# Reshaping an antibody against a halobacterial output domain

The surface this antibody covers centres on a polar stretch of glutamate, serine and asparagine side chains. Beside it lie a tryptophan and a greasier patch of methionine, proline and valine. It belongs to a halobacterial output domain-containing protein from Haladaptatus, and the binder is an antibody Fv with heavy (HC) and light (LC) variable domains.

Target sequence: MKDHSYPPDVNIEPVFKQHYSQPPSMAVVSAMADALHQPATKIESLSNWTDPVALDSLFENTPEAISGPTVTFEYIGCRVTVSPDSLQIEPLTGDDHD

Starting antibody: VH: QVQLQESGPGLVAPSQSLSITCTVSGFSLTSYFVNWVRQPPGKGLEWLGMIHYRGNTRYNSALKSRLSISKDNSKSQVFLKMNSLHTDDTARYYCARADPDDLAYWGQGTTLTVSS VL: DIVLTQSPASLSASVGETVTITCRASGNILAFLAWYQQKQGKSPQLLVYSADDLADGVPSRFSGSGSGTQYSLKINSLQPEDFGSYYCQHYYSQPPTFGGGTKLEIK

Modelled complex:
Amino acid sequence: MKDHSYPPDVNIEPVFKQHYSQPPSMAVVSAMADALHQPATKIESLSNWTDPVALDSLFENTPEAISGPTVTFEYIGCRVTVSPDSLQIEPLTGDDHD
Amino acid sequence: QVQLQESGPGLVAPSQSLSITCTVSGFSLTSYFVNWVRQPPGKGLEWLGMIHYRGNTRYNSALKSRLSISKDNSKSQVFLKMNSLHTDDTARYYCARADPDDLAYWGQGTTLTVSS
Amino acid sequence: DIVLTQSPASLSASVGETVTITCRASGNILAFLAWYQQKQGKSPQLLVYSADDLADGVPSRFSGSGSGTQYSLKINSLQPEDFGSYYCQHYYSQPPTFGGGTKLEIK
Repeated sequence: MKDHSYPPDVNIEPVFKQHYSQPPSMAVVSAMADALHQPATKIESLSNWTDPVALDSLFENTPEAISGPTVTFEYIGCRVTVSPDSLQIEPLTGDDHD
Repeated sequence: QVQLQESGPGLVAPSQSLSITCTVSGFSLTSYFVNWVRQPPGKGLEWLGMIHYRGNTRYNSALKSRLSISKDNSKSQVFLKMNSLHTDDTARYYCARADPDDLAYWGQGTTLTVSS
Repeated sequence: DIVLTQSPASLSASVGETVTITCRASGNILAFLAWYQQKQGKSPQLLVYSADDLADGVPSRFSGSGSGTQYSLKINSLQPEDFGSYYCQHYYSQPPTFGGGTKLEIK
């Protein structure tokens, strides 16, 4: 049932959290790969879902975590939330058990 | 085996429209997305657009007003349409499957000549 | 749009030589880069993805490297079947543009 190349069945813990020091776009791809138990080279580009250049630019000049932005977007059937030094990935509500 | 094959009209007059079909086999269009790339004679590769497996499309910004990409998942076909052709659109047109984003599988291409 | 500049545009080399082709990006593409080989009259074929990972079936004399805005394709010990054109492509952002190509001719 989940053995073809269709986007992987998103069956991860309710929240997958990670601190990062890479550019956010790279950190999101790496974290998604880890959450899905796949190599980063086997998951699709973030650019198919959101704008990685805009994402990286938003955090490039953030001074401190206290006042930094928080961004939420969809990536490979998950909700991704990015803060200045951490991110989280969670399945979209009510539809990831197919 | 993964295969892609383009078919198109070959020769079209300026100002007319192009329609090229990419027929795929060995994979499902609900699992992989397909890119269109063209190559004018003696020149490099130009990305035209893609259709994602969830159905949304992206286009080369310079050509967006003239391009349309669609698909029929049940027929395993992807369609490229281009309006208002001019002689500069003369090229070989390829469809290619991403895996996940690099273009690992290409069709043989079909040549379009735009000439009066 | 991110522009990829390949150099050289063309080169001639002998069988057995080692050549290097470069691809410079107008902005950081974070190693989201592929290399393609195109022999005359044929479709492009994937050589390298993720900047330095060889595609299946590609001989080990090919290698990719680079990071940020600077990337290279190296071909060790050129063989007669290696001549043709080479293209880089990024897939970091939309649109995923190609480089202008490098034509490799055997002397």

Every structure and binding effect described here is computed, not measured. Numbering is sequential along each chain, and numbered residues without HC or LC belong to the target.

At the start, HC His52 and HC Tyr53 hydrogen bond to the target's Glu44, while HC Asp101 and LC Gln94 do the same with Asn48. Each variant is built on the best design so far, called the parent, and compared with it.

## Variant 1: HC Tyr53→Asn and LC Phe32→Tyr

With HC Tyr53→Asn and LC Phe32→Tyr, the variant ranks far lower than the parent, which stays. HC Tyr53 lies against Glu44 and hydrogen bonds to it, whereas LC Phe32 only grazes Val29. That makes the HC mutation the likelier cause, but the variant cannot be placed reliably on the target, so its contacts are unknown.

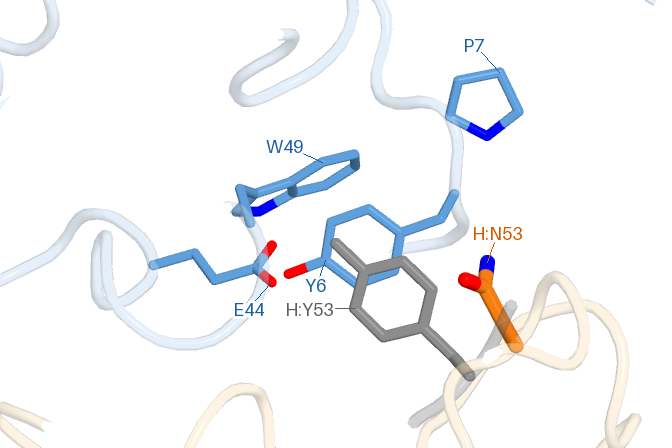
HC Tyr53→Asn, with the old side chain in gray, the new one in orange and the target's Tyr6, Pro7, Glu44 and Trp49 in blue. Only one of the repeated predictions is pictured each time, with dashes for its possible hydrogen bonds; the text goes by what most predictions agree on, which may be fewer bonds.

## Variant 2: HC Asp101→Asn

HC Asp101→Asn is expected to enhance affinity and is carried forward. Both side chains nestle against Glu44 and Ser45 and hydrogen bond to the Ser45 backbone, but asparagine trades the bond to Asn48 for one to the Ile43 backbone. The amide probably fits better because it can donate a hydrogen bond to a backbone carbonyl and puts no negative charge beside Glu44.

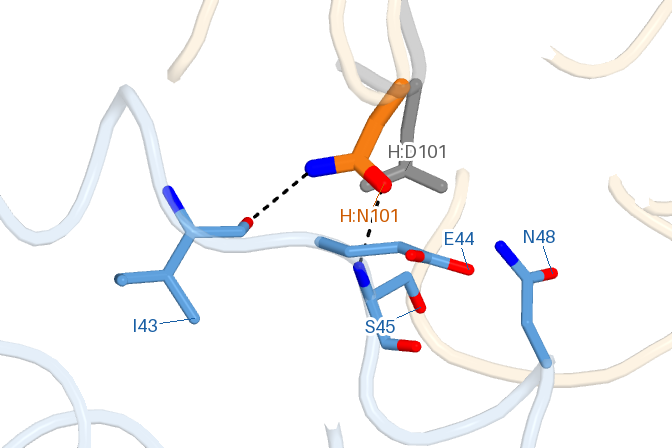
HC Asp101→Asn beside the target's Ile43, Glu44, Ser45 and Asn48.

## Variant 3: HC His52→Phe and HC Arg54→Asn

Combining HC His52→Phe with HC Arg54→Asn scores far below the parent, and both are dropped. In the parent, the histidine hydrogen bonds to Glu44 and touches Asn48 and Trp49, while the arginine leans on Trp49. No dependable model of the new complex emerges, though phenylalanine cannot make that bond and asparagine offers less surface to a tryptophan ring.

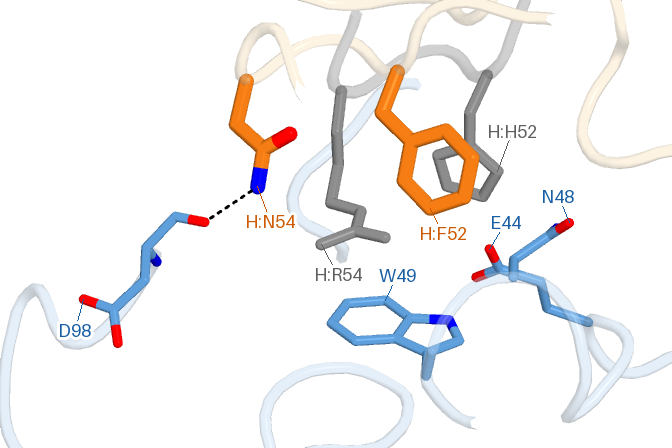
HC His52→Phe and HC Arg54→Asn with the target's Glu44, Asn48 and Trp49.

## Variant 4: LC Ser50→Pro and LC Tyr92→Phe

LC Ser50→Pro plus LC Tyr92→Phe ranks about level with the parent and is not kept. Proline makes fuller contact with Thr41. Phenylalanine stays against Pro52 but loses Val53 and the tyrosine's hydrogen bonds to Ser25 and Asp56. Either those bonds contribute little or the proline offsets their loss.

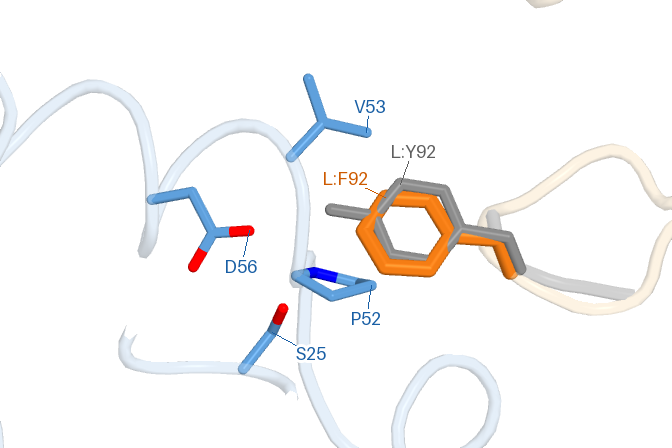
LC Tyr92→Phe with the target's Ser25, Pro52, Val53 and Asp56.

## Variant 5: LC Gln94→Thr

LC Gln94→Thr is expected to reduce affinity, so the parent stands. Glutamine rests on Ser47 and hydrogen bonds to Asn48, while threonine merely skims Ser47. It seems too short for the job, and new contacts elsewhere, including a salt bridge from HC Arg54 to Glu74, do not compensate.

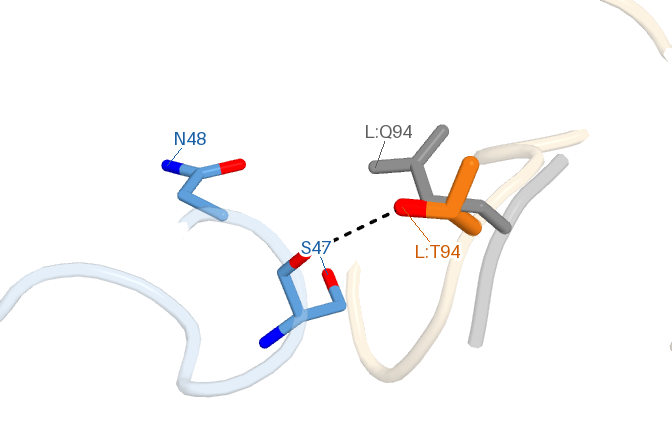
LC Gln94→Thr near the target's Ser47 and Asn48.

## Variant 6: LC Phe32→Tyr

On its own, LC Phe32→Tyr leaves predicted affinity about unchanged and is not adopted. Either ring brushes Val29, and tyrosine adds a faint touch on Ser45. Since it is tolerated here, HC Tyr53→Asn looks still more likely to explain variant 1.

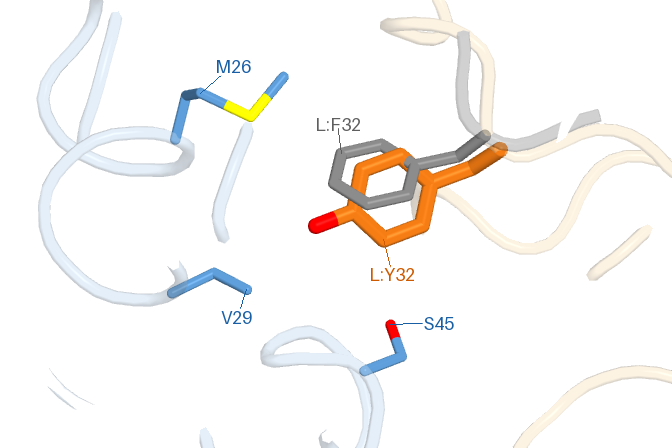
LC Phe32→Tyr with the target's Met26, Val29 and Ser45.

## Variant 7: LC Leu30→Met and LC Tyr92→Trp

The variant carrying LC Leu30→Met and LC Tyr92→Trp is expected to be a stronger binder and becomes the parent. Methionine touches Met26, as leucine does. Tryptophan leaves Pro52 and Val53, gives up the hydrogen bonds to Ser25 and Asp56, and lies across Ser25, Met26 and Val29. LC Phe32 also settles against Ala40 and Thr41. Covering a largely nonpolar helical patch with a broad ring plausibly helps, but neither mutation is tested alone.

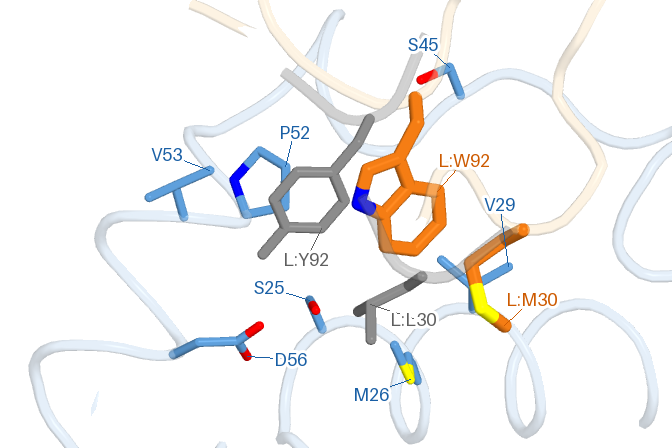
LC Tyr92→Trp and LC Leu30→Met with the target's Ser25, Met26, Val29, Pro52, Val53 and Asp56.

## Variant 8: HC Ser31→Asp

HC Ser31→Asp scores about the same as the parent and is set aside. Serine hovers at the edge of His4, Ser5 and Tyr6, while aspartate sits against Pro7. This contact with the target's N-terminal stretch appears to add little here.

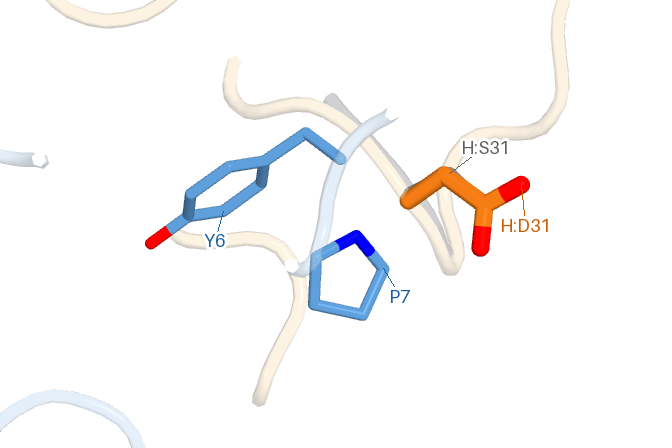
HC Ser31→Asp beside the target's Tyr6 and Pro7.

## Variant 9: HC Ser31→Asp and LC Gln94→Lys

Pairing HC Ser31→Asp with LC Gln94→Lys makes no clear difference to the ranking, so the parent remains. Aspartate only brushes Tyr6 and Pro7. Lysine keeps the hydrogen bond to Asn48 and adds one to Ser47. Meanwhile HC Met50 slips off Asn48 and HC His52 fits less closely against Glu44, which may cancel any gain.

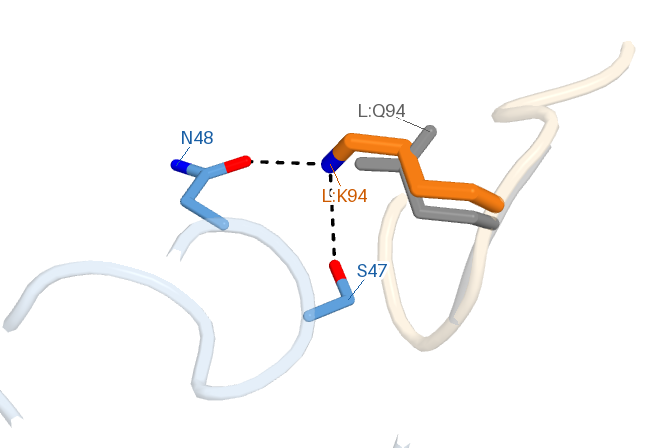
LC Gln94→Lys beside the target's Ser47 and Asn48.

## Variant 10: HC Ser31→His and HC Arg54→Trp

HC Ser31→His with HC Arg54→Trp is expected to give a weaker binder, and neither is kept. Histidine scarcely reaches His4, and the new tryptophan meets Trp49 just as arginine does. The contacts do not explain the drop, though losing a positive charge near the acidic Glu74 could matter.

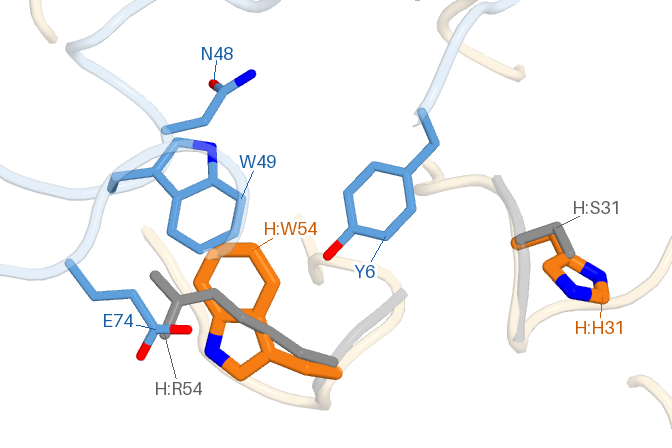
HC Ser31→His and HC Arg54→Trp with the target's Tyr6, Asn48, Trp49 and Glu74.

## Variant 11: HC Asp102→Glu and LC Tyr49→Ser

With HC Asp102→Glu and LC Tyr49→Ser, the variant ranks alongside the parent and does not replace it. Both positions let go of Lys2: glutamate loses the aspartate's salt bridge, and serine loses the ring's contact, only grazing Lys42. LC Ser50 gains contact with Thr41. The hold on Lys2 seems dispensable in this parent.

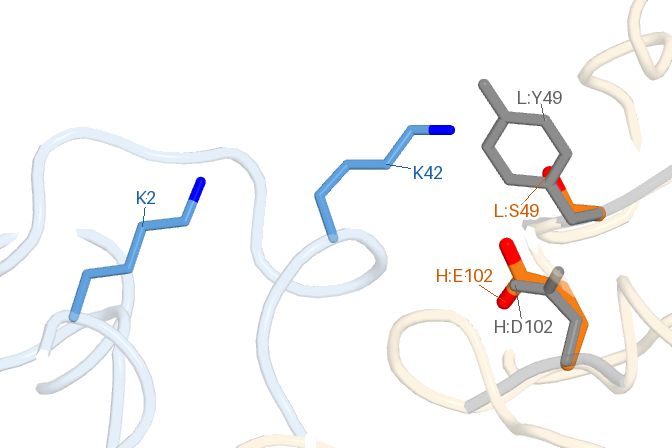
LC Tyr49→Ser and HC Asp102→Glu with the target's Lys2 and Lys42.

## Variant 12: HC Phe33→Asn and LC Phe32→Tyr

Together, HC Phe33→Asn and LC Phe32→Tyr score above the parent, and both are carried forward. Asparagine replaces a ring loosely touching Glu44 and Asn48 with a hydrogen bond to Glu44. Tyrosine stays against Ser45 and exchanges close contact with Ala40 and Thr41 for a hydrogen bond to the Ala40 backbone. HC Pro100 also gains contact with Tyr6 and Glu44.

Both new side chains offer donors to target oxygens, which may explain the gain. The tyrosine is neutral in variant 6, but that parent differs, so the credit cannot go to asparagine alone.

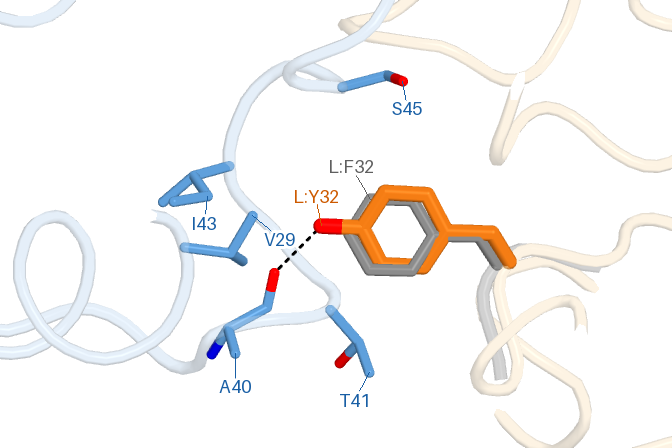
LC Phe32→Tyr among the target's Val29, Ala40, Thr41, Ile43 and Ser45.

## Variant 13: HC Ser31→Thr and LC Ser93→Asn

HC Ser31→Thr and LC Ser93→Asn are expected to leave affinity much as it is, and the parent stays. Threonine swaps the serine's contact with Tyr6, including a hydrogen bond to its backbone, for contact with Pro7. Asparagine remains on the fringe, near Ser47, Pro52 and Val53. Both positions appear tolerant of modest changes.

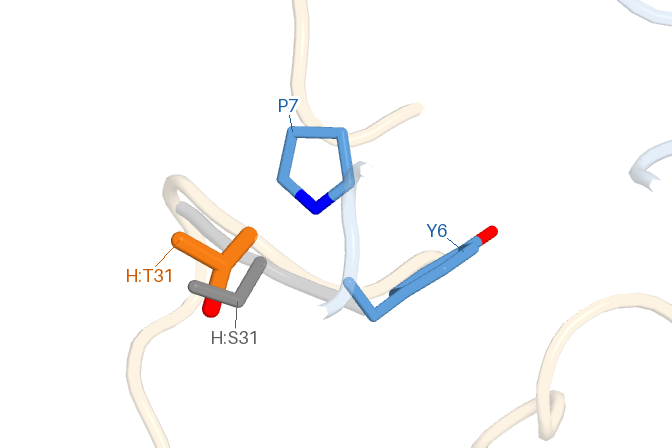
HC Ser31→Thr near the target's Tyr6 and Pro7.

## Variant 14: HC Asp99→Asn and LC Tyr32→Arg

The variant with HC Asp99→Asn and LC Tyr32→Arg ranks lower and is discarded. HC Asp99 touches Lys2 and bonds to it through its own backbone, but asparagine finds no lasting partner, and HC Asp102 loses its salt bridge to Lys2 too. Arginine keeps the bond to Ala40 while shifting from Ser45 to Thr41. Both mutations add positive charge to a region facing target lysines, so either could be responsible.

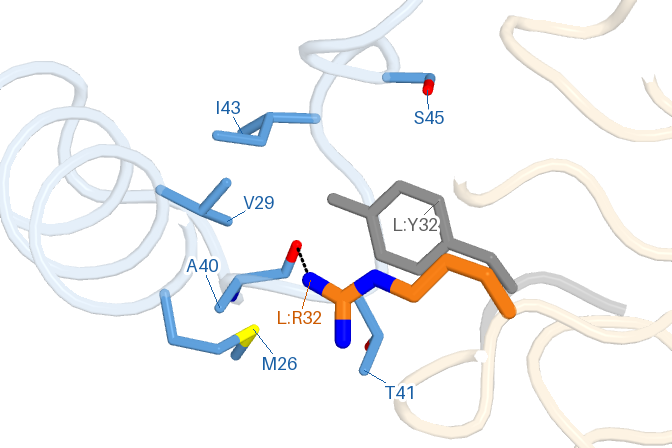
LC Tyr32→Arg with the target's Ala40, Thr41, Ile43 and Ser45.

## Variant 15: HC Ser31→Asp and LC Gln94→Lys

On the current parent, HC Ser31→Asp and LC Gln94→Lys are expected to enhance affinity, and both are kept. Aspartate gives up the serine's hold on Tyr6 and meets Pro7. Lysine lies along Ser47 and Asn48 and hydrogen bonds to both, where glutamine bonds only to Asn48.

The same pair is neutral in variant 9, before HC Asn33 and LC Tyr32 are in place. Those residues may let the long lysine settle more fully against Asn48, though its share of the gain is not isolated.

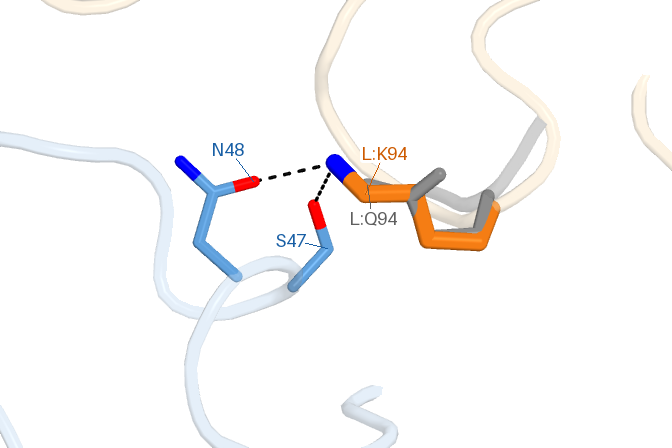
LC Gln94→Lys with the target's Ser47 and Asn48.

## Variant 16: HC His52→Leu and HC Pro100→Gly

HC His52→Leu with HC Pro100→Gly is expected to reduce affinity sharply, so the parent is retained. Leucine touches Asn48 instead of bonding to Glu44 and resting on Trp49. Glycine loses the proline's contacts with Tyr6 and Glu44 and probably loosens the loop. HC Asn33 and HC Tyr53 also lose their hydrogen bonds to Glu44, suggesting that the whole network around it comes apart.

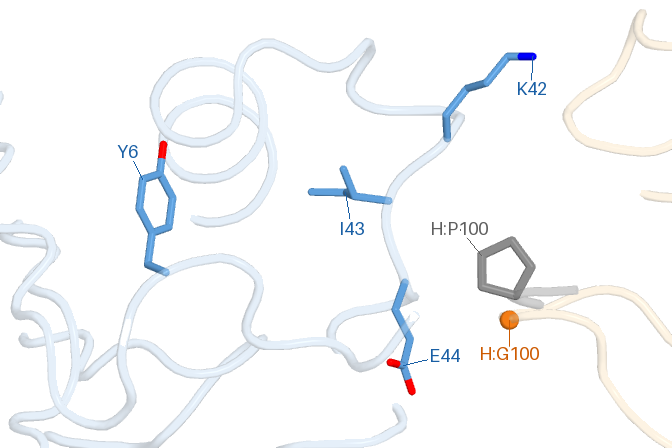
HC Pro100→Gly with the target's Tyr6, Lys42, Ile43 and Glu44.

## Variant 17: HC Tyr32→Trp

HC Tyr32→Trp scores on a par with the parent and is not taken up. The larger ring turns a glancing touch on Tyr6 into close contact, but extra surface against the target's N-terminal stretch apparently counts for little.

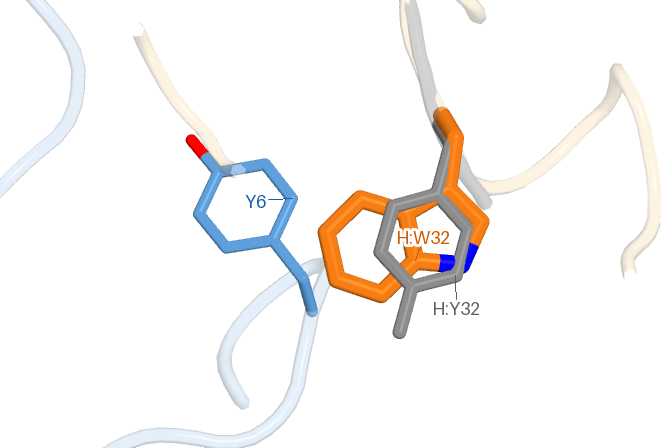
HC Tyr32→Trp beside the target's Tyr6.

## The final design

Variant 15 is the best overall and ranks far higher than the start, with a confidently predicted interface. It carries HC Ser31→Asp, HC Phe33→Asn, HC Asp101→Asn, LC Leu30→Met, LC Phe32→Tyr, LC Tyr92→Trp and LC Gln94→Lys.

Final sequence: VH: QVQLQESGPGLVAPSQSLSITCTVSGFSLTDYNVNWVRQPPGKGLEWLGMIHYRGNTRYNSALKSRLSISKDNSKSQVFLKMNSLHTDDTARYYCARADPNDLAYWGQGTTLTVSS VL: DIVLTQSPASLSASVGETVTITCRASGNIMAYLAWYQQKQGKSPQLLVYSADDLADGVPSRFSGSGSGTQYSLKINSLQPEDFGSYYCQHYWSKPPTFGGGTKLEIK

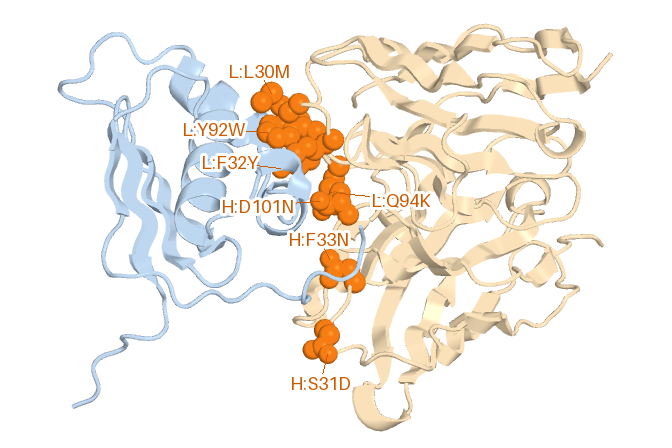
The final complex, with the target in pale blue, the binder in pale orange and side chains that differ from the start as orange spheres.

## What this target wants from a binder

The predictions favor hydrogen bond donors around Glu44. HC Asn33, HC His52 and HC Tyr53 bond to it, HC Pro100 rests against it, and HC Asn101 holds the backbone on either side. A neutral amide in place of an acid at HC position 101 is the only gain traced to a single mutation.

At Ser47 and Asn48, they favor a long donor at LC position 94, either lysine or glutamine. Over Met26 and Val29, they favor the broad nonpolar cover of LC Trp92 together with LC Met30. LC Tyr32 offers a hydroxyl to the Ala40 backbone, and HC Arg54 suits its site by lying on Trp49 while pairing with Glu74.

The predictions argue against shortening LC position 94 to threonine and against disturbing the Glu44 network. Every variant that replaces HC His52, HC Tyr53, HC Arg54, HC Asp99 or HC Pro100 ranks lower, though always with a second mutation present. Extra contact with Tyr6 or Pro7 does little alone, and a neutral pair of mutations can be worth retesting once the parent changes.